# Tuning a minibinder against a TlpA family disulfide reductase

The starting design was an 86-residue helical minibinder that rested its third and fourth helices against a TlpA family protein disulfide reductase from Salibacterium salarium.

Target sequence: MPLKLKSEMPNIPDTQNWYNDRITKNDLIGEKPALVQFWSISCDLCKQAIPKVNKLCEELKDTITTLSVHMPRSAKDQDIEKVKKTAHKLGIKQPIFIDNNHHLTDAFQNEYVPTYFIFDKDGKLYYVQSGGGGIRLLRKKIHRVLWEQEN

Starting binder sequence: DRELRRFLRALLARRTPARVAAGQAEIREVFAGDPEGQADALFHFARITEAGSVDTAVRAFRRMRRALPDRRLFREMRRRLRRLFA

Predicted starting complex, target first:
Amino acid sequence: MPLKLKSEMPNIPDTQNWYNDRITKNDLIGEKPALVQFWSISCDLCKQAIPKVNKLCEELKDTITTLSVHMPRSAKDQDIEKVKKTAHKLGIKQPIFIDNNHHLTDAFQNEYVPTYFIFDKDGKLYYVQSGGGGIRLLRKKIHRVLWEQEN
Amino acid sequence: DRELRRFLRALLARRTPARVAAGQAEIREVFAGDPEGQADALFHFARITEAGSVDTAVRAFRRMRRALPDRRLFREMRRRLRRLFA
């Protein structure tokens, strides 16, 4: 059972392996909604969706902040070099927290991949989507939270 | 679910480095004929022993259960771990 709606964003440790960039909770809260993506190199559904999520993140780069979390589901998924190579091949440009000990997985109470968490600008959970719900609904929810932020 | 929570509460209370190492040894023995299952069981066991709460340990244990398809080996591993952390 993932975080409840309106829950505060969990703290993000600064002690794990990162790829592309580092980001803090303070970078994700205050001005913009945040999108947090959980995925795994062993997850075919995640890999199919990632190019579309990349495009969404590029379109919204000035209006949302983004974080990618690699959540291993097996010992093989802990291979950091394979995670980095796969992220590069898939075109992931967001900061990637490599969650080999499940610190963020446990803090977000996340059970599945792919999972997307949308937080409002105040760092409160607005929406969570697991599985193959597709990019269309995710995009709709992001635009909704942006609209509510302005009105 | 009550019985699982009781087991994991005991595990978290008694997880000394020596008991964790003994648990790893039990897993290696149970999965001696299944190297991939052994690696996965050890991965998930670490998530359980490192858990900060019983609720986190329960989620980690359920992930391990789903990840290890050999029900016979899983039940034997669970039996040995229960005894170890009793």

Helix 3 lay across the target's P72 to Q78 stretch and reached its N101 and H102, while helix 4 faced the target's D106, Q109 and N110. All structures and effects on binding described here came from a prediction model, not from laboratory experiments. Each design made substitutions in the running best binder and was compared with it.

## The contact faces of helices 3 and 4

The first design was D40Y+R59Q. On helix 3, D40 had rested against the target's S74 and hydrogen-bonded to its A75 backbone; on helix 4, R59 had leaned on the target's Q109. The pair underperformed in silico and was dropped. Q59 kept its neighbor, and Y40 lay against the target's R73 and S74, but the backbone bond was gone, as was the salt bridge from binder E36 to target K76. Those polar losses may have outweighed the added packing.

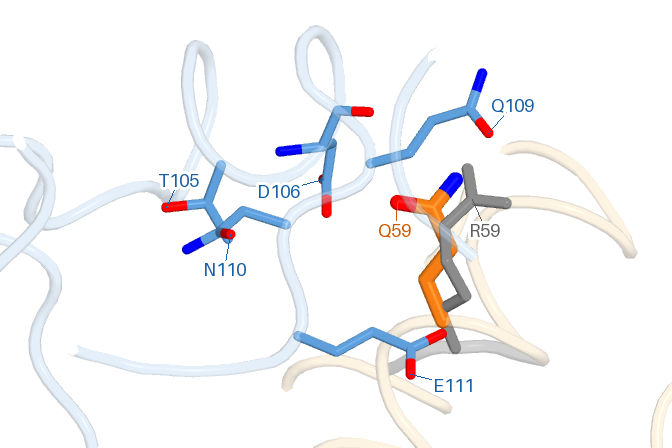
R59Q near target D106, Q109 and E111, with the old side chain gray, the new one orange and target residues blue. Dashes in these pictures mark polar contacts in a single prediction; the text goes by what most predictions agree on, which may be fewer bonds.

F43D+R63K altered a residue on each helix. F43 had nestled among the target's P72, S74, A75, Q78 and H102, while R63 had touched target H102, formed a salt bridge with D106 and bonded to the N110 backbone. By the score, this design was far inferior, and the model could not place it reliably. Aspartate offers little of a ring's nonpolar surface, and lysine has fewer hydrogen-bond donors than arginine, so either could have been responsible.

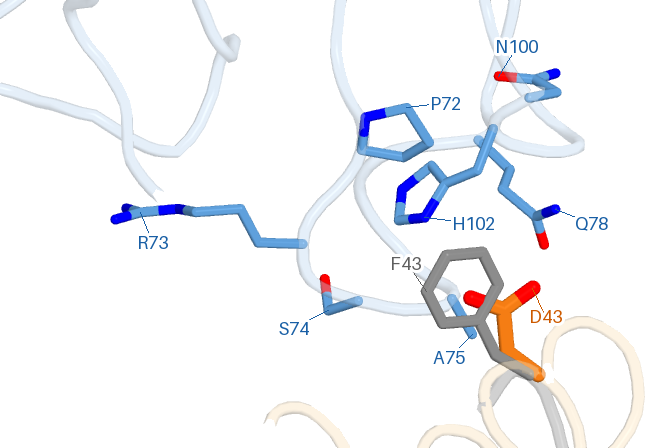
F43D laid onto the earlier design's pose, among target P72, S74, Q78 and H102.

F43I+R59H replaced the same ring, along with the arginine beside target Q109. It underperformed badly in silico, again without a dependable binding mode. Isoleucine is hydrophobic but branches close to the backbone and may have fitted poorly, although the histidine could also have contributed.

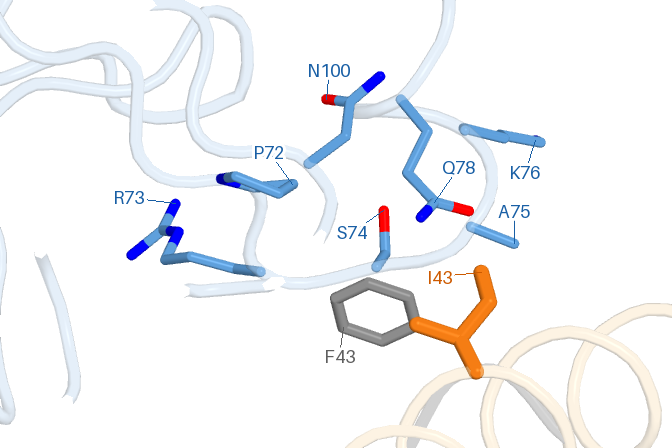
F43I laid onto the earlier design's pose, near target P72, S74 and Q78.

In R47Q+R66A, helix 3 gave up an arginine that lay against the target's N101 and H102, and helix 4 gave up one that only grazed its E111 and Y112. The result was much inferior by the score. With no trustworthy pose, there were no contacts to show which substitution mattered.

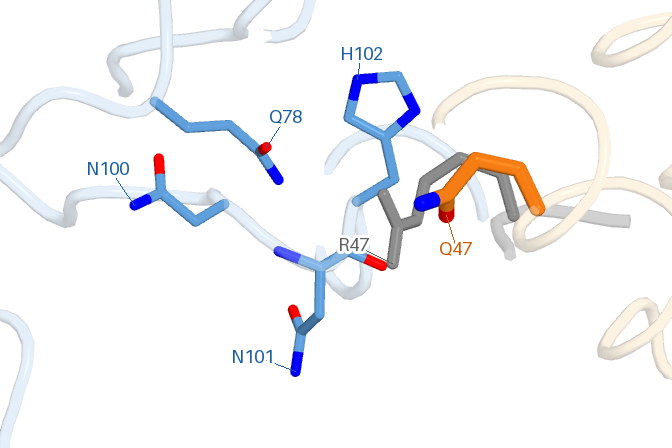
R47Q beside target N100, N101 and H102.

R47Y alone put an aromatic ring in place of the arginine next to target N101 and H102. This also underperformed heavily in silico and left the binder's placement uncertain. A broad, rigid ring may have been the wrong shape for that spot. The starting design remained the running best.

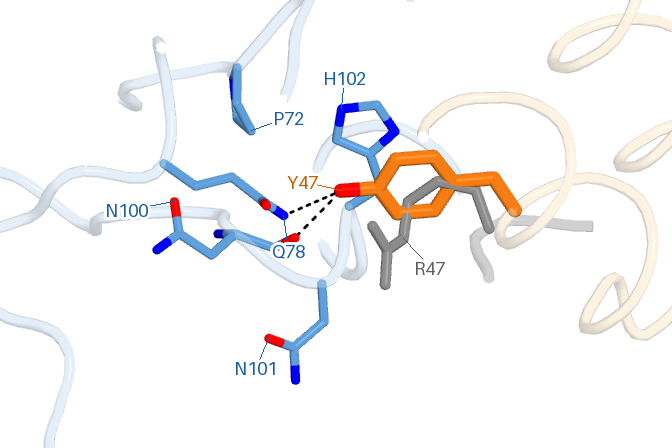
R47Y near target Q78, N101 and H102.

F43M+T56S exchanged the ring beside target P72 and Q78, together with a helix 4 threonine that rested on target D106. The design outperformed the start in silico and became the running best. M43 fitted against the target's P72, R73, S74 and Q78, and S56 hydrogen-bonded to its D106. New salt bridges joined binder R59 to target D106 and binder R66 to target E111. A flexible methionine and a smaller hydroxyl side chain may have let the helices settle more closely, but their contributions could not be separated.

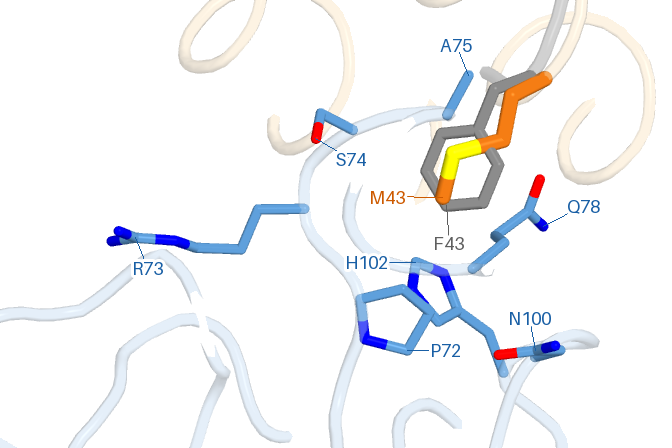
F43M among target P72, R73, S74 and Q78.

## The charged flanks and the center of helix 3

E36P+R66Q changed opposite edges of the interface, where E36 had paired with target K76, and R66 had paired with target E111 and touched Y112. It proved far inferior by the score. Neither new residue held a lasting contact with the target. Losing both salt bridges was a likely cause, and proline may also have disturbed helix 3.

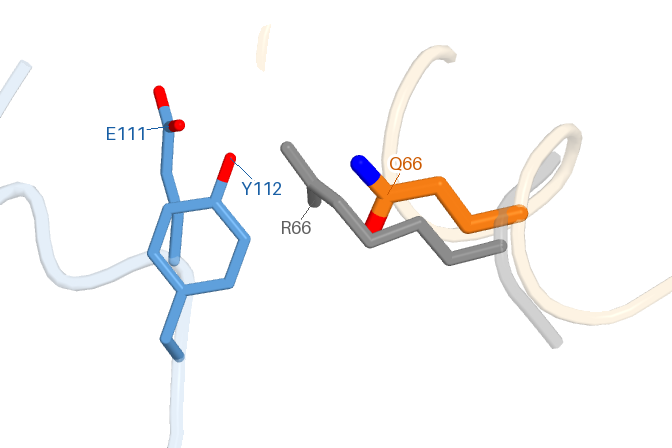
R66Q opposite target E111 and Y112.

R59Q+R62K followed on helix 4. R59 had bridged to target D106 and leaned on Q109, whereas R62 had merely brushed target E111. In silico, the design underperformed by a wide margin. Q59 only skimmed the target's M1, D106 and Q109, and K62 made no stable contact. The binder also lost the bonds from S56 to target D106, R63 to target N110 and R66 to target E111, although R63 picked up target H102. The charge at position 59 may have helped hold this network together.

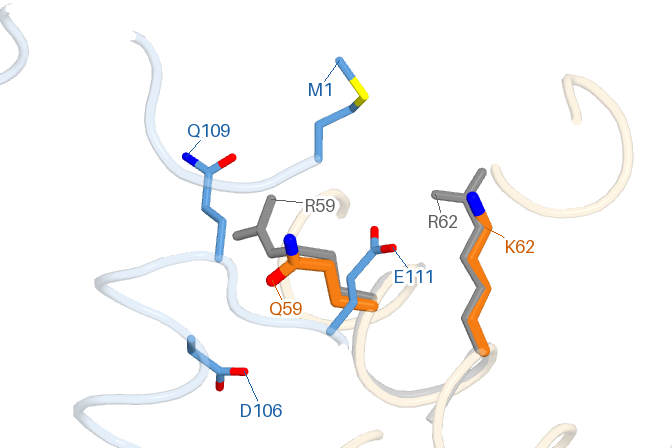
R59Q+R62K with target M1, D106, Q109 and E111.

D40K+M43S replaced the aspartate bonded to the target's A75 backbone and the methionine lying among its P72, R73, S74 and Q78. The score put it far below the running best, and no convincing pose emerged. Lysine cannot accept a hydrogen bond as aspartate does, and serine probably left much of the methionine's space empty.

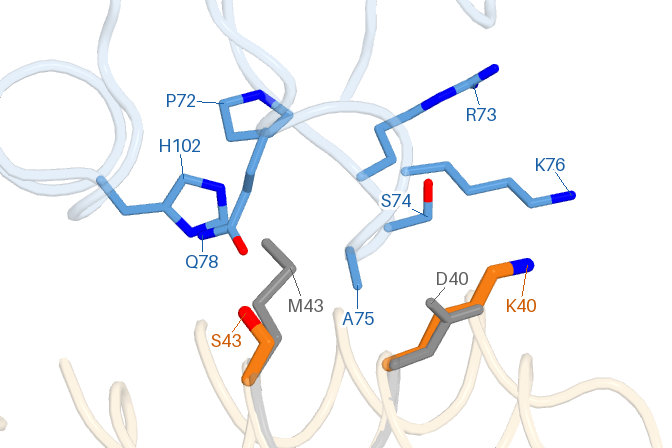
D40K+M43S laid onto the earlier design's pose, near target P72, S74, A75 and Q78.

M43L made a conservative exchange of that methionine, which spanned target P72 to Q78. It underperformed sharply in silico. L43 touched the target's S74, A75 and Q78 but no longer reached P72 or R73. Since phenylalanine and methionine had both reached the proline, reach and shape seemed to matter more here than hydrophobicity alone.

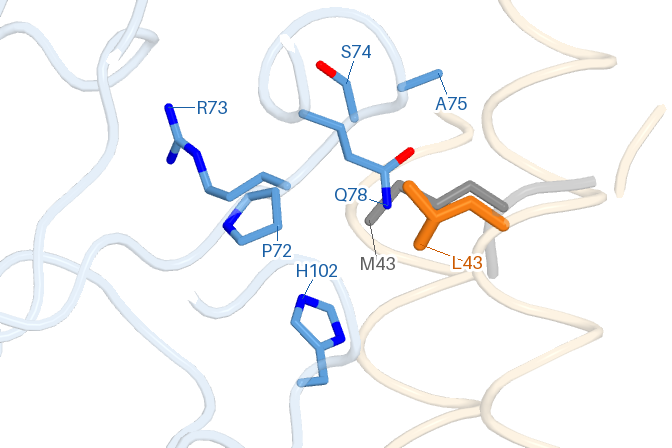
M43L among target P72, R73, S74, A75 and Q78.

E36V replaced only the glutamate paired with target K76. This design was inferior by the score, so F43M+T56S remained the running best. The short, uncharged valine made no persistent contact, suggesting that the salt bridge was useful even at the rim.

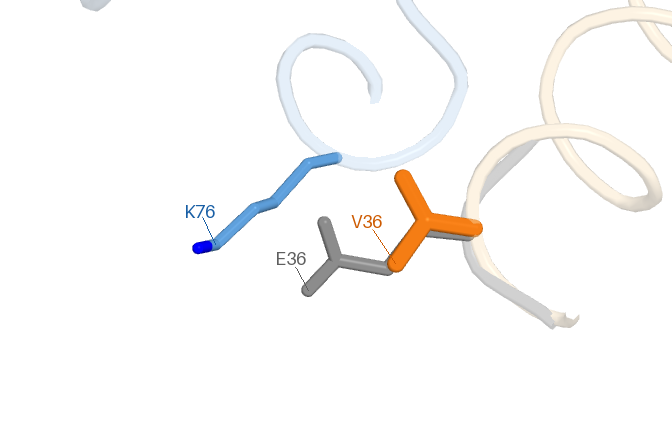
E36V opposite target K76.

## Residues around the target's H102 and the interface rim

E29R+H44Y combined a helix 2 position that had no regular target contact with a helix 3 histidine bonded to the target's R73 backbone. The design was superior by the score, and both substitutions were carried forward. Y44 kept the backbone bond and added packing against target R73 and H102, while R29 made no steady contact and binder R66 slipped off target Y112. The larger ring offered the most visible explanation, though a longer-range effect of the charge reversal could not be excluded.

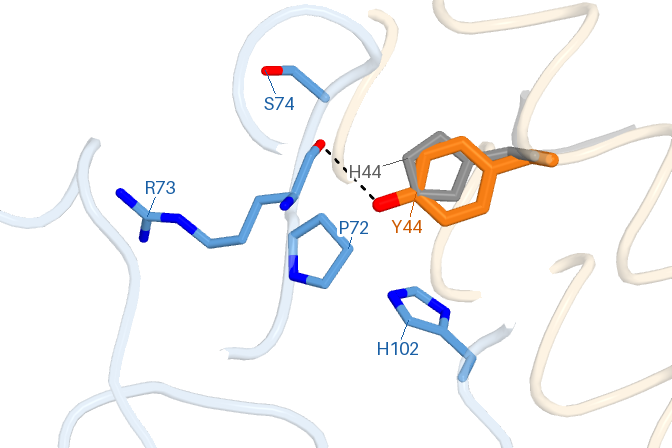
H44Y beside target R73 and H102.

R63Y replaced an arginine that by then bonded to the target's T105 and N110 backbones, rested on T105 and formed a salt bridge with D106. It underperformed markedly in silico. Y63 lay against target H102, T105 and E111 and retained the N110 bond, but lost the salt bridge and the T105 bond. Ring packing apparently could not replace a charged group able to donate several hydrogen bonds.

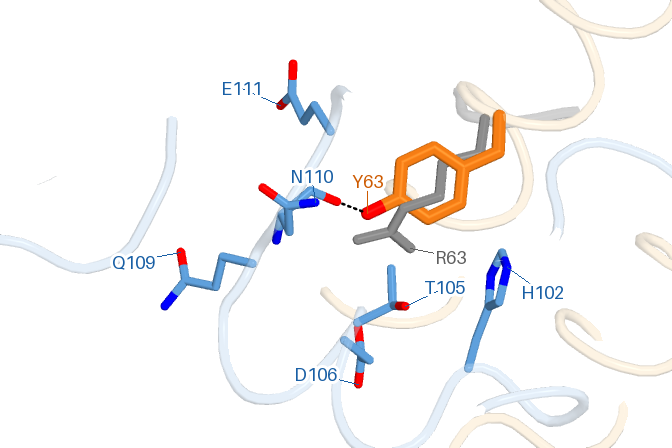
R63Y among target H102, T105, D106, N110 and E111.

E36I+R63Y exchanged that same D106-binding arginine and the glutamate that paired with target K76. It too was far inferior by the score. Y63 made the same contacts as before, and I36 found no steady partner. The tyrosine had been costly on its own, so the isoleucine's share was unclear.

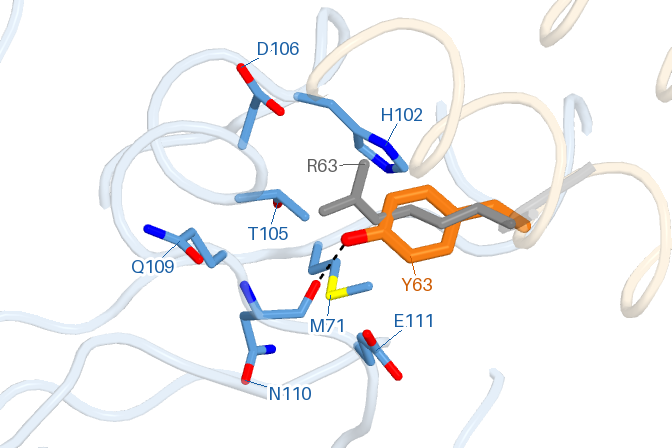
R63Y, here in the E36I+R63Y design, near target H102, T105, D106 and N110.

D40S+R59L replaced the aspartate touching target S74 and A75 and the arginine touching target D106 and Q109. The pair strongly underperformed the running best in silico. S40 preserved the bond to the target's A75 backbone but left S74, and L59 rested on target Q109 and E111 without a salt bridge. Binder S56 also let go of target D106, and M43 of target P72. As with R59Q+R62K, weakening the hold on D106 was a plausible cause.

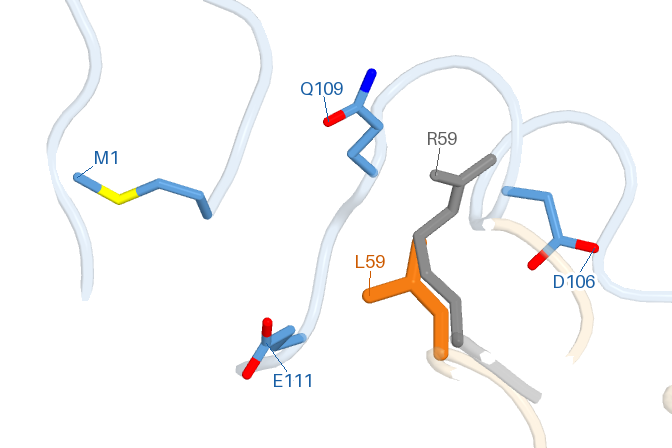
R59L near target D106, Q109 and E111.

E36R+D55P reversed the charge paired with target K76 and put proline at a helix 4 position that had no stable target contact. By the score, it was greatly inferior. R36 hardly reached the lysine, and P55 made no lasting contact. Like charges probably repelled each other, and proline may have strained the helix.

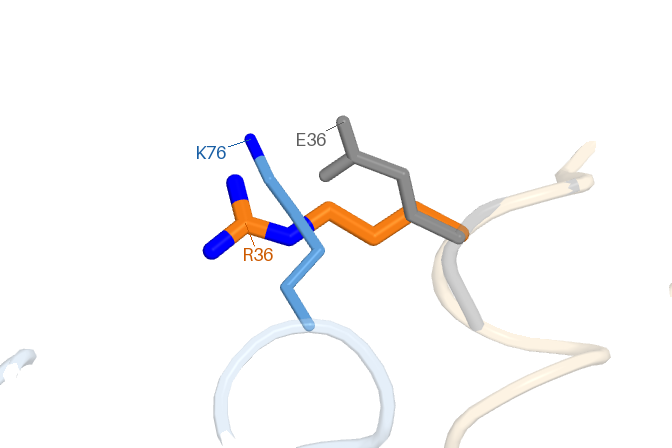
E36R opposite target K76.

R47I replaced the arginine that lay against target N101 and H102 and now also bonded to the N101 backbone. The design outperformed the running best in silico and was kept. I47 retained the packing without the hydrogen bond. Binder R63 gained a bond to target H102 but lost the one to N110, and binder R66 lost its salt bridge to target E111. These contacts did not clearly explain the gain. A compact nonpolar side chain may have suited the site better than glutamine or tyrosine, though those had been tried before the neighboring M43 and Y44 were present.

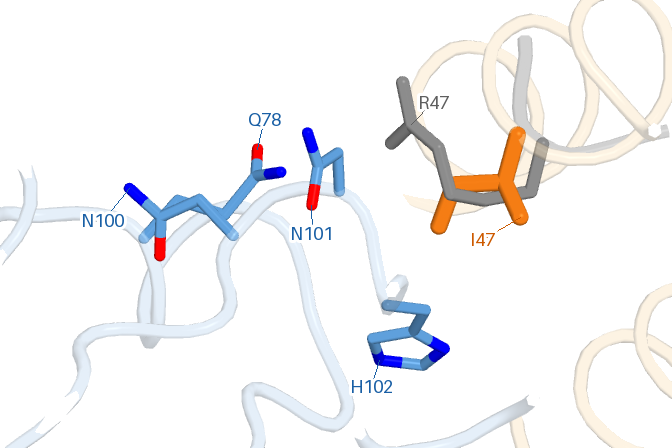
R47I beside target N101 and H102.

## The resulting interface

The best design overall carried E29R+F43M+H44Y+R47I+T56S. It was far superior to the start by the score, and its interface was predicted with confidence.

Final binder sequence: DRELRRFLRALLARRTPARVAAGQAEIRRVFAGDPEGQADALMYFAIITEAGSVDSAVRAFRRMRRALPDRRLFREMRRRLRRLFA

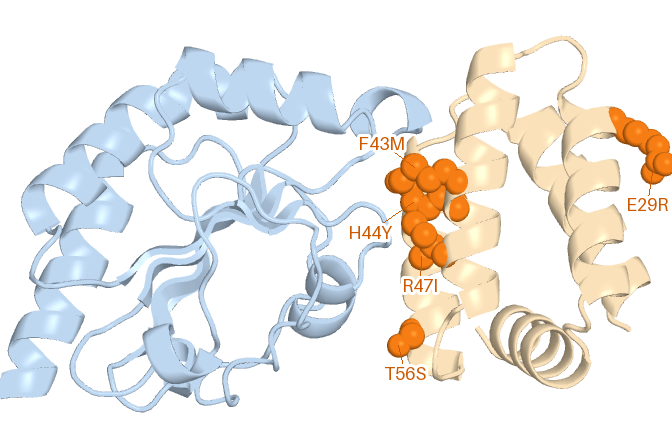
The whole final complex, with the target pale blue, the binder pale orange and side chains that differ from the start as orange spheres.

The predictions favored a well-fitted center on helix 3: a long, flexible methionine at 43 reaching the target's P72, S74 and Q78, a tyrosine at 44 bonding to its R73 backbone and covering H102, and a compact isoleucine at 47 against its N101 and H102.

Around that center, they favored complementary polar groups. Binder E36 paired with target K76, and binder D40 bonded to the target's A75 backbone. On helix 4, a small hydroxyl at 56 and an arginine at 59 shared target D106, while an arginine at 63 engaged target H102 and T105. The evidence for positions 40, 56 and 59 came only from paired substitutions.

The clearest things to avoid, by these predictions, were leucine at 43, tyrosine at 63 or (in the starting design) at 47, and loss of the negative charge at 36. Designs with small polar residues at 43, helix prolines or a replacement for R59 also fared poorly, though always alongside another change.